# A helical minibinder against a glycerol dehydratase reactivase subunit

The target is a Fusobacterium protein of the glycerol dehydratase reactivase beta/small subunit family, or possibly one domain of it.

Target sequence: MDEFIGIHIHINKKIASNSVIKSIFWGIEEEGIPYKTYEIEEGNSDSLGYEASKISRLGVGIGVDDNYITLYYEKLNLGEALFKYKTLSKENILRSLGKNAARLIKGEPFTIPKD

The binder is a helical miniprotein of 94 residues.

Starting design: MTPEQEENLFEMLDVADVKQLKIVLKVYKFMGERRARERGESVEDVERYFDALIENADALYERLERERREGPLSEEEKREIFDEFLAEAARRVN

Predicted complex (target, then binder):
Amino acid sequence: MDEFIGIHIHINKKIASNSVIKSIFWGIEEEGIPYKTYEIEEGNSDSLGYEASKISRLGVGIGVDDNYITLYYEKLNLGEALFKYKTLSKENILRSLGKNAARLIKGEPFTIPKD
Amino acid sequence: MTPEQEENLFEMLDVADVKQLKIVLKVYKFMGERRARERGESVEDVERYFDALIENADALYERLERERREGPLSEEEKREIFDEFLAEAARRVN
């Protein structure tokens, strides 16, 4: 677990649906960066994403709860999610969060989804 | 800052609030500092430039909001306002 190098995705294990998360995975996979999911007993999306970014060796973490999905970089403070969207957002929005997690690692400009 | 990052920030003016813009600027600052360090360029100039952008972001959004209430804001008008926002930060580097 500590040997993994890539995007850490911390998911509150009480989350009711995993189908929404697939869009995040597709976004990351399109950019070719490894990711790993971790089920966490407690925490909201901000605390999960923040802690994931501190543990990730690449400094990039995603936090997921029933309400929100966050993207954090290790140098951002709690409450400063780089991107934060409702968990039930459209596919293209969630996909963009995954793409941006990978682009953050690569140092590339972010893609901004349109509503 | 790269031209692609500038365009990204311009696009954000339509969809992101000022808090979000500042966070993205902070991350682009970190990327720029890393790039400058790798290239032997001035990290301090990068810091001054992005800090000025972050400091001025509230005024940028207040101006955009005020202009929009006075009538439709064309893409050209938004670009002019955005370009002045960038130019002001650039002047602070020297």

The site spans two stretches of the target. One runs from Y73 to K84, through strands and the loop between them. The other runs from the helical R103 and L104 into a loop ending at D115.

Every structure and binding effect here comes from computation, not experiment. Each mutant is built on the best design so far, the incumbent, and compared with it. All substitutions are in the binder.

## Helices 1 and 2 against the target's loops

Problem: What does Q5E, in helix 1, do to the starting design?

Solution: It is predicted to improve binding, and becomes the incumbent. Glutamine and glutamate both rest against the target's P109, so contacts do not explain the gain. The added negative charge may matter, though no salt bridge appears.

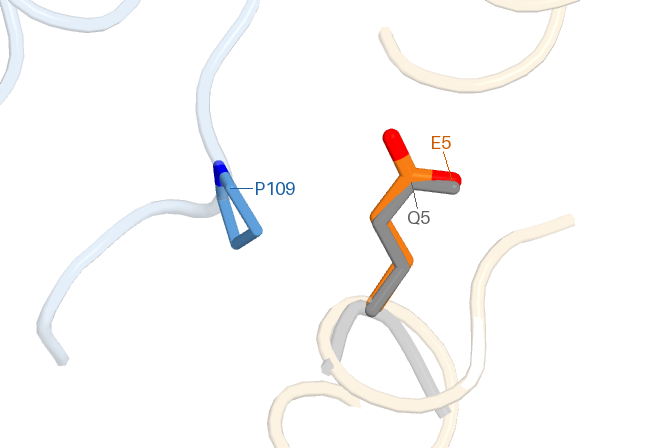
Q5E beside the target's P109, with the old side chain gray, the new one orange and target residues blue. The close-ups each come from a single predicted structure, whose polar contacts are dashed; the discussion ignores those that don't recur across predictions.

Problem: How does M31W fare in helix 2?

Solution: Predicted affinity is about the same, so the incumbent stays. Methionine lies against the target's L104, G107 and F110, and the larger tryptophan also reaches E108. Elsewhere, binder V15 meets target I112 and binder Q20 meets target F83, but the extra contact brings no clear benefit.

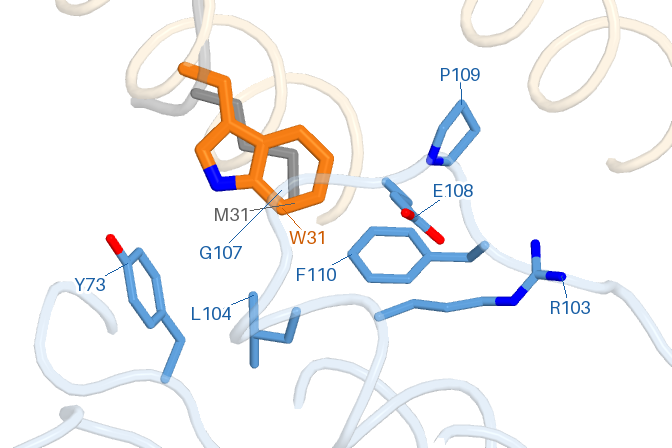
M31W among target residues including L104, G107, E108 and F110.

Problem: What follows from F30A/R34A, both in helix 2?

Solution: The pair is predicted to be harmful and is dropped. Binder F30 packs against the target's Y73 and K75, while binder R34 hydrogen-bonds to Y73. Alanine only grazes those residues from position 30 and makes no lasting contact from 34. Uncovering this patch probably explains the loss, though the substitutions cannot be judged separately.

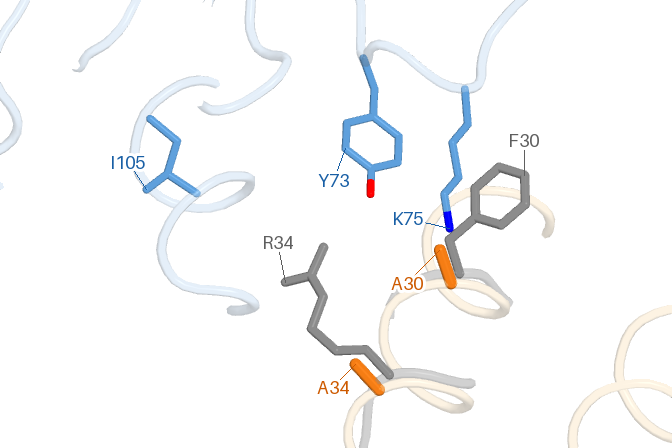
F30A/R34A near the target's Y73, K75 and I105.

Problem: What about I23V/K26R, earlier in the same helix?

Solution: This mutant ranks far worse and is discarded. Valine keeps isoleucine's contacts with target L76 and L82 but loses E80. Arginine preserves lysine's salt bridge to E80 but leaves L76, and binder Y28 slips off target P109. Together, these conservative changes seem to loosen the packing.

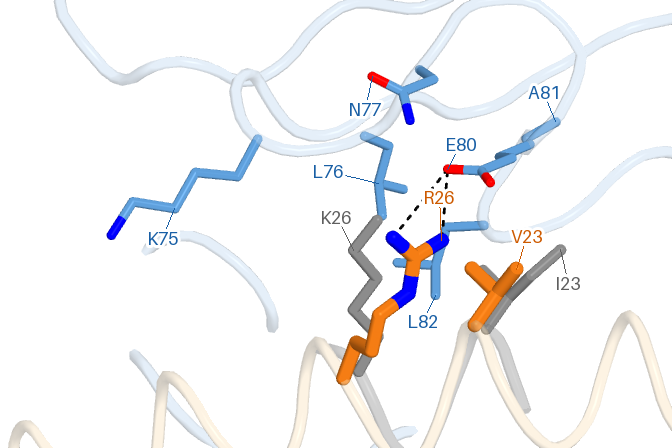
I23V/K26R with target residues including L76, E80 and L82.

## Helix 3

Problem: Does R48A change the prediction?

Solution: It is predicted to be harmless, and the incumbent stands. Neither arginine nor alanine touches the target consistently, so removing this charge apparently matters little.

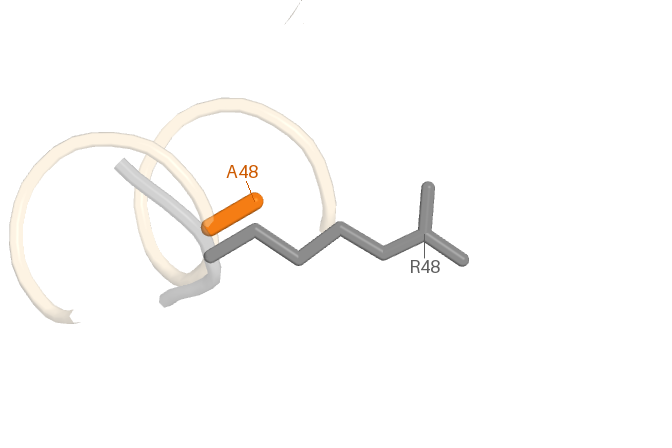
R48A, with no target residue close enough to draw.

Problem: And I54A?

Solution: The ranking scarcely moves, so I54 stays. Here too, neither side chain makes stable contact with the target. The result does not tell us how well the binder would fold with the smaller residue.

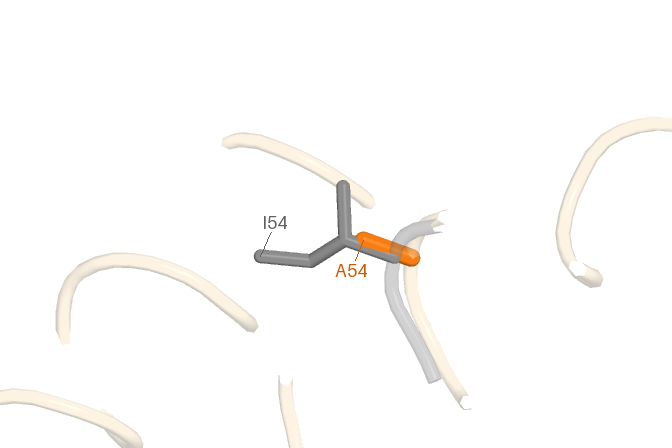
I54A, with no target residue near enough to show.

## Helix 1 and the loop around P109

Problem: What happens with E4Y/V15T, both in helix 1?

Solution: Predicted affinity is lower, and neither substitution is kept. Tyrosine sits against target P109 as glutamate does, and threonine, like valine, only brushes target I112. The contacts leave the decline unexplained. Losing a negative charge at 4 or gaining polarity at 15 could contribute.

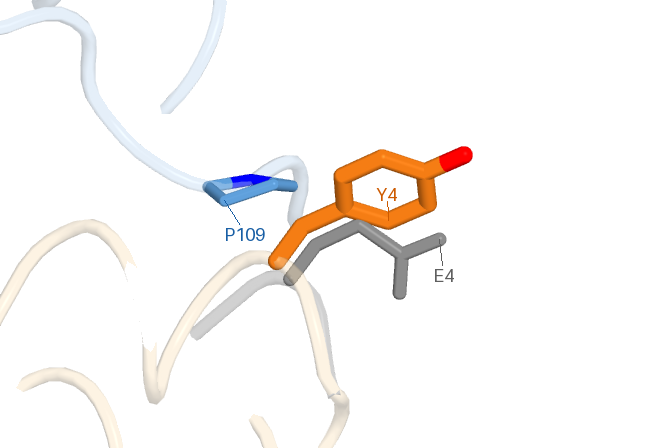
E4Y beside the target's P109.

Problem: How does E5D compare with the incumbent?

Solution: It ranks about level, so E5 remains. The shorter aspartate hardly reaches target P109. Binder V24 loses target F110, and binder Y28 loses both P109 and its hydrogen bond to the F110 backbone. Since these losses cost so little, charge may count for more than reach at position 5.

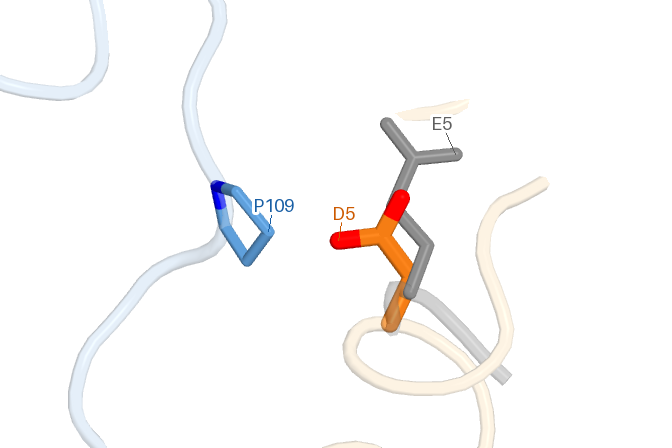
E5D next to the target's P109.

Problem: What comes of combining helix 1 and helix 2 substitutions in N8S/M31W?

Solution: The combination is predicted to strengthen binding and becomes the incumbent. Serine gives up asparagine's hydrogen bond to the target's F110 backbone and only skims F110 and I112. Tryptophan again adds target E108 to the contacts with L104, G107 and F110. Binder E11 gains target I112, while binder V27 loses target L76.

M31W alone changes little, so the gain presumably comes from N8S or from the pairing. A smaller residue at 8 may let the helices settle differently against the loop.

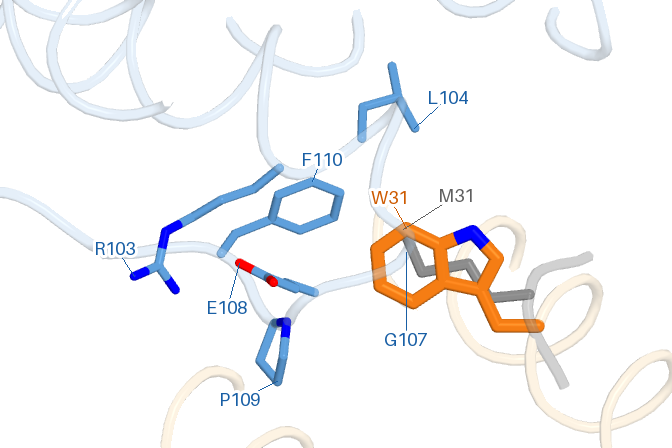
M31W with target residues including L104, G107, E108 and F110.

## The surface from L76 to I112

Problem: What does I23V do by itself?

Solution: Predicted binding is essentially unchanged, and I23 is retained. Valine loses target A81 but holds L76, E80 and L82. This suggests that the earlier I23V/K26R penalty owes more to K26R or the pairing, although the incumbent has since changed.

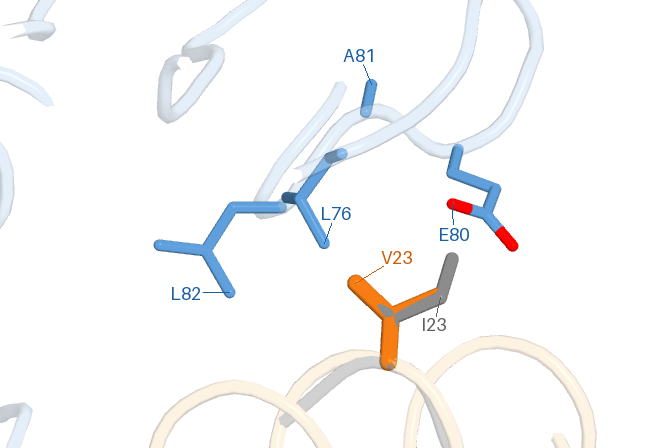
I23V beside the target's L76, E80, A81 and L82.

Problem: Where does S8F/W31M rank?

Solution: It ranks far worse and is not kept. Phenylalanine makes much broader contact than serine, meeting target F83, F110, T111 and I112, while methionine keeps only G107 of tryptophan's partners. Binder K26 and V27 gain target L76, but binder M12, V24 and Y28 lose I112, F110 and P109, respectively. The new ring may be pushing its neighbors off the loop, though this mutant cannot separate that from the loss of tryptophan.

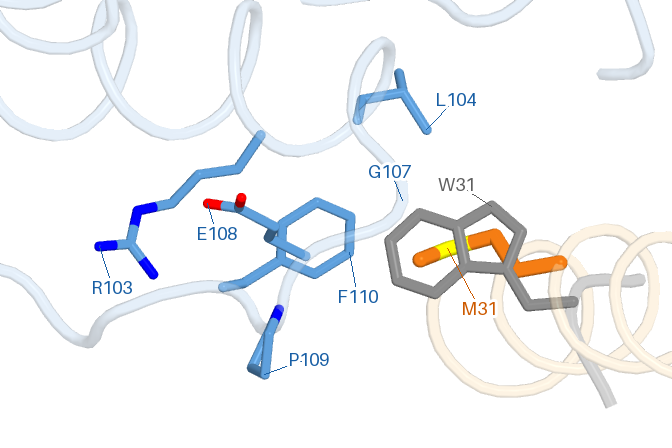
W31M near target residues including L104, G107, E108 and F110.

Problem: What is the effect of M12N/Q20N, in helices 1 and 2?

Solution: It is predicted to weaken binding greatly, so the incumbent holds. N12 still touches target I112, and N20 keeps glutamine's hydrogen bond to the target's L82 backbone. Binder E4 and E11 lose P109 and I112, respectively, while binder S8 gains a hydrogen bond to the F110 backbone, V15 gains I112 and V27 gains L76.

These shifts do not readily explain so large a drop. Polar asparagine may suit the greasy I112 less than methionine does, or the shorter residue at 20 may strain the fit. Asparagine is also a poorer helix former than either original residue.

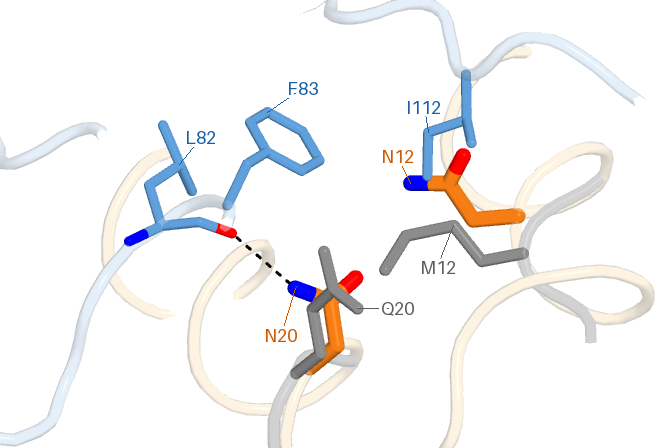
M12N/Q20N with the target's L82, F83 and I112.

## Helix 2 and the binder's N-terminal region

Problem: How does T2V/F30I, in the N-terminal loop and helix 2, perform?

Solution: It is predicted to be helpful and takes over as the incumbent. Valine, like threonine, only grazes target P109. Isoleucine keeps phenylalanine's contact with target K75 but releases Y73, and binder V24 gains target F83. A compact hydrophobic residue at 30 may seat the helix better, but neither substitution is tested alone.

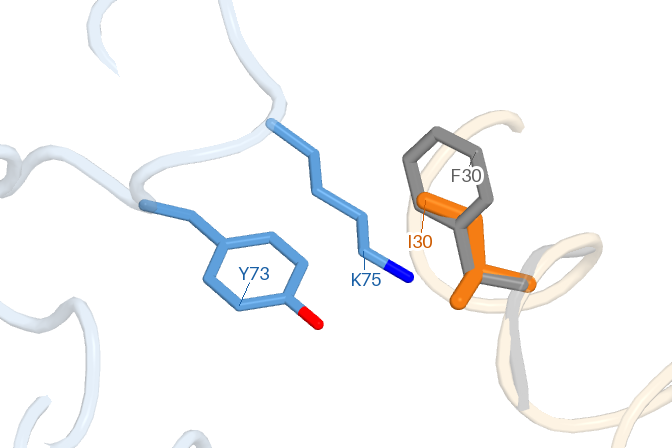
F30I beside the target's Y73 and K75.

Problem: What does V2M/I23V do to this design?

Solution: The ranking is about the same, and neither substitution is adopted. Methionine loses valine's faint contact with target P109, while V23 meets target L76, E80 and L82 just as I23 does. Both positions appear to allow some latitude.

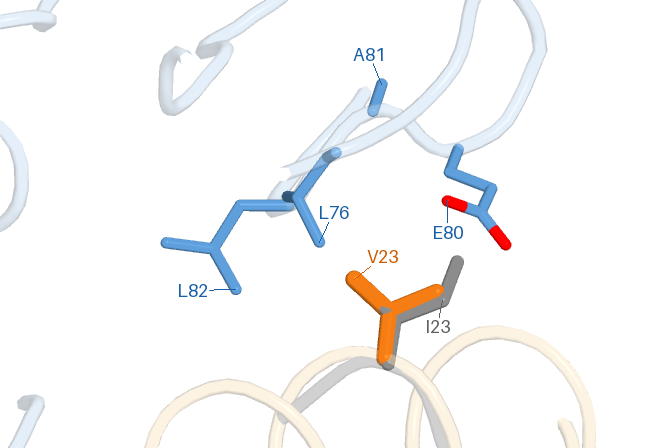
I23V with the target's L76, E80, A81 and L82.

Problem: What happens with S8F alone?

Solution: Predicted affinity is much lower, so S8 stays. In this incumbent serine rests on target I112, and phenylalanine spreads onto F83, F110 and T111 as well. Meanwhile binder M12 loses I112, and binder Y28 loses P109 and its hydrogen bond to the F110 backbone. The ring seems to act as a wedge, making its own contacts at its neighbors' expense. It could be enough to explain the S8F/W31M result too.

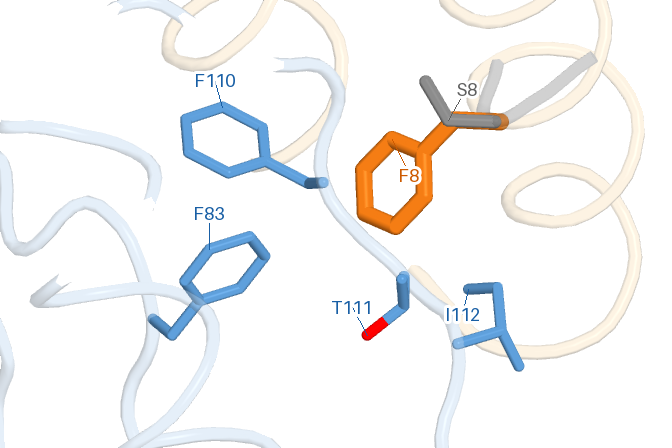
S8F among the target's F83, F110, T111 and I112.

Problem: How does R34I fare in helix 2?

Solution: It is predicted to be harmless, with no gain to carry forward. Arginine now sits near the like charge of target K75, and isoleucine makes no lasting target contact. Removing the possible repulsion evidently buys little.

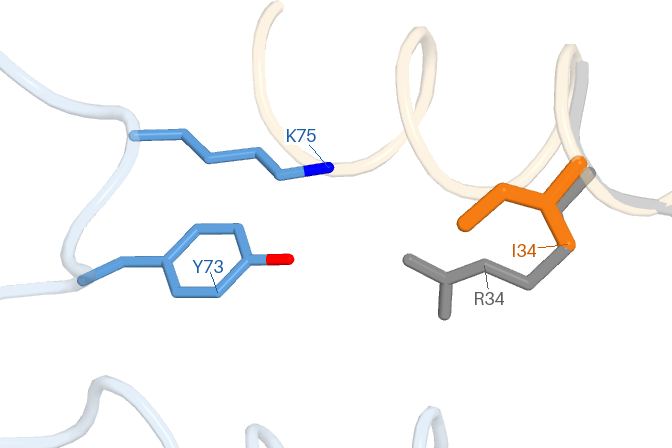
R34I near the target's Y73 and K75.

Problem: And R34W at the same position?

Solution: It ranks alongside the incumbent, so R34 remains. Tryptophan also removes the charge near target K75 but only brushes Y73. This tolerance hints that F30A drives the earlier F30A/R34A loss, though position 34 has lost its hydrogen bond since then.

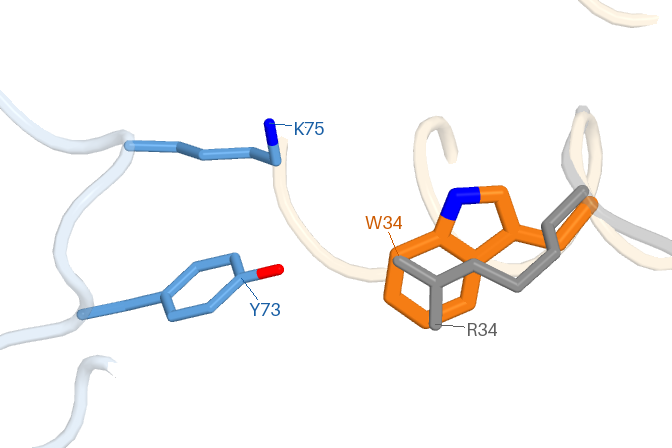
R34W beside the target's Y73 and K75.

## The whole interface

The best design is the T2V/F30I mutant, which carries T2V/Q5E/N8S/F30I/M31W relative to the start. It ranks far better than the starting design, and its interface is predicted with confidence.

Final design: MVPEEEESLFEMLDVADVKQLKIVLKVYKIWGERRARERGESVEDVERYFDALIENADALYERLERERREGPLSEEEKREIFDEFLAEAARRVN

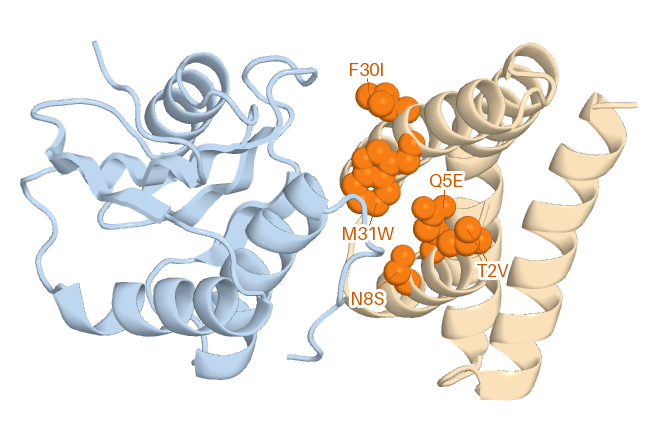
The final complex, with the target pale blue, the binder pale orange and side chains that differ from the start as orange spheres.

The predictions favor a hydrophobic face on helix 2. Binder I23, V24 and V27 cover the target's L76, L82, F83 and F110, with valine also tolerated at 23. Binder Y28 meets P109 and hydrogen-bonds to the F110 backbone, I30 rests on K75, and W31 lies across L104, G107, E108 and F110.

On helix 1, they favor an acidic residue at 5, a small one at 8, and keeping E4 by target P109 and M12 by target I112. Polar links complete the modelled interface: binder K26 and D14 pair with target E80 and K114, and binder K19 and Q20 bond to the G79 and L82 backbones. Positions 34, 48 and 54 tolerate the single substitutions tried.

The clearest thing to avoid is a bulky ring at position 8, however much contact it adds. The predictions also disfavor the pairs I23V/K26R and M12N/Q20N strongly, and F30A/R34A and E4Y/V15T less so.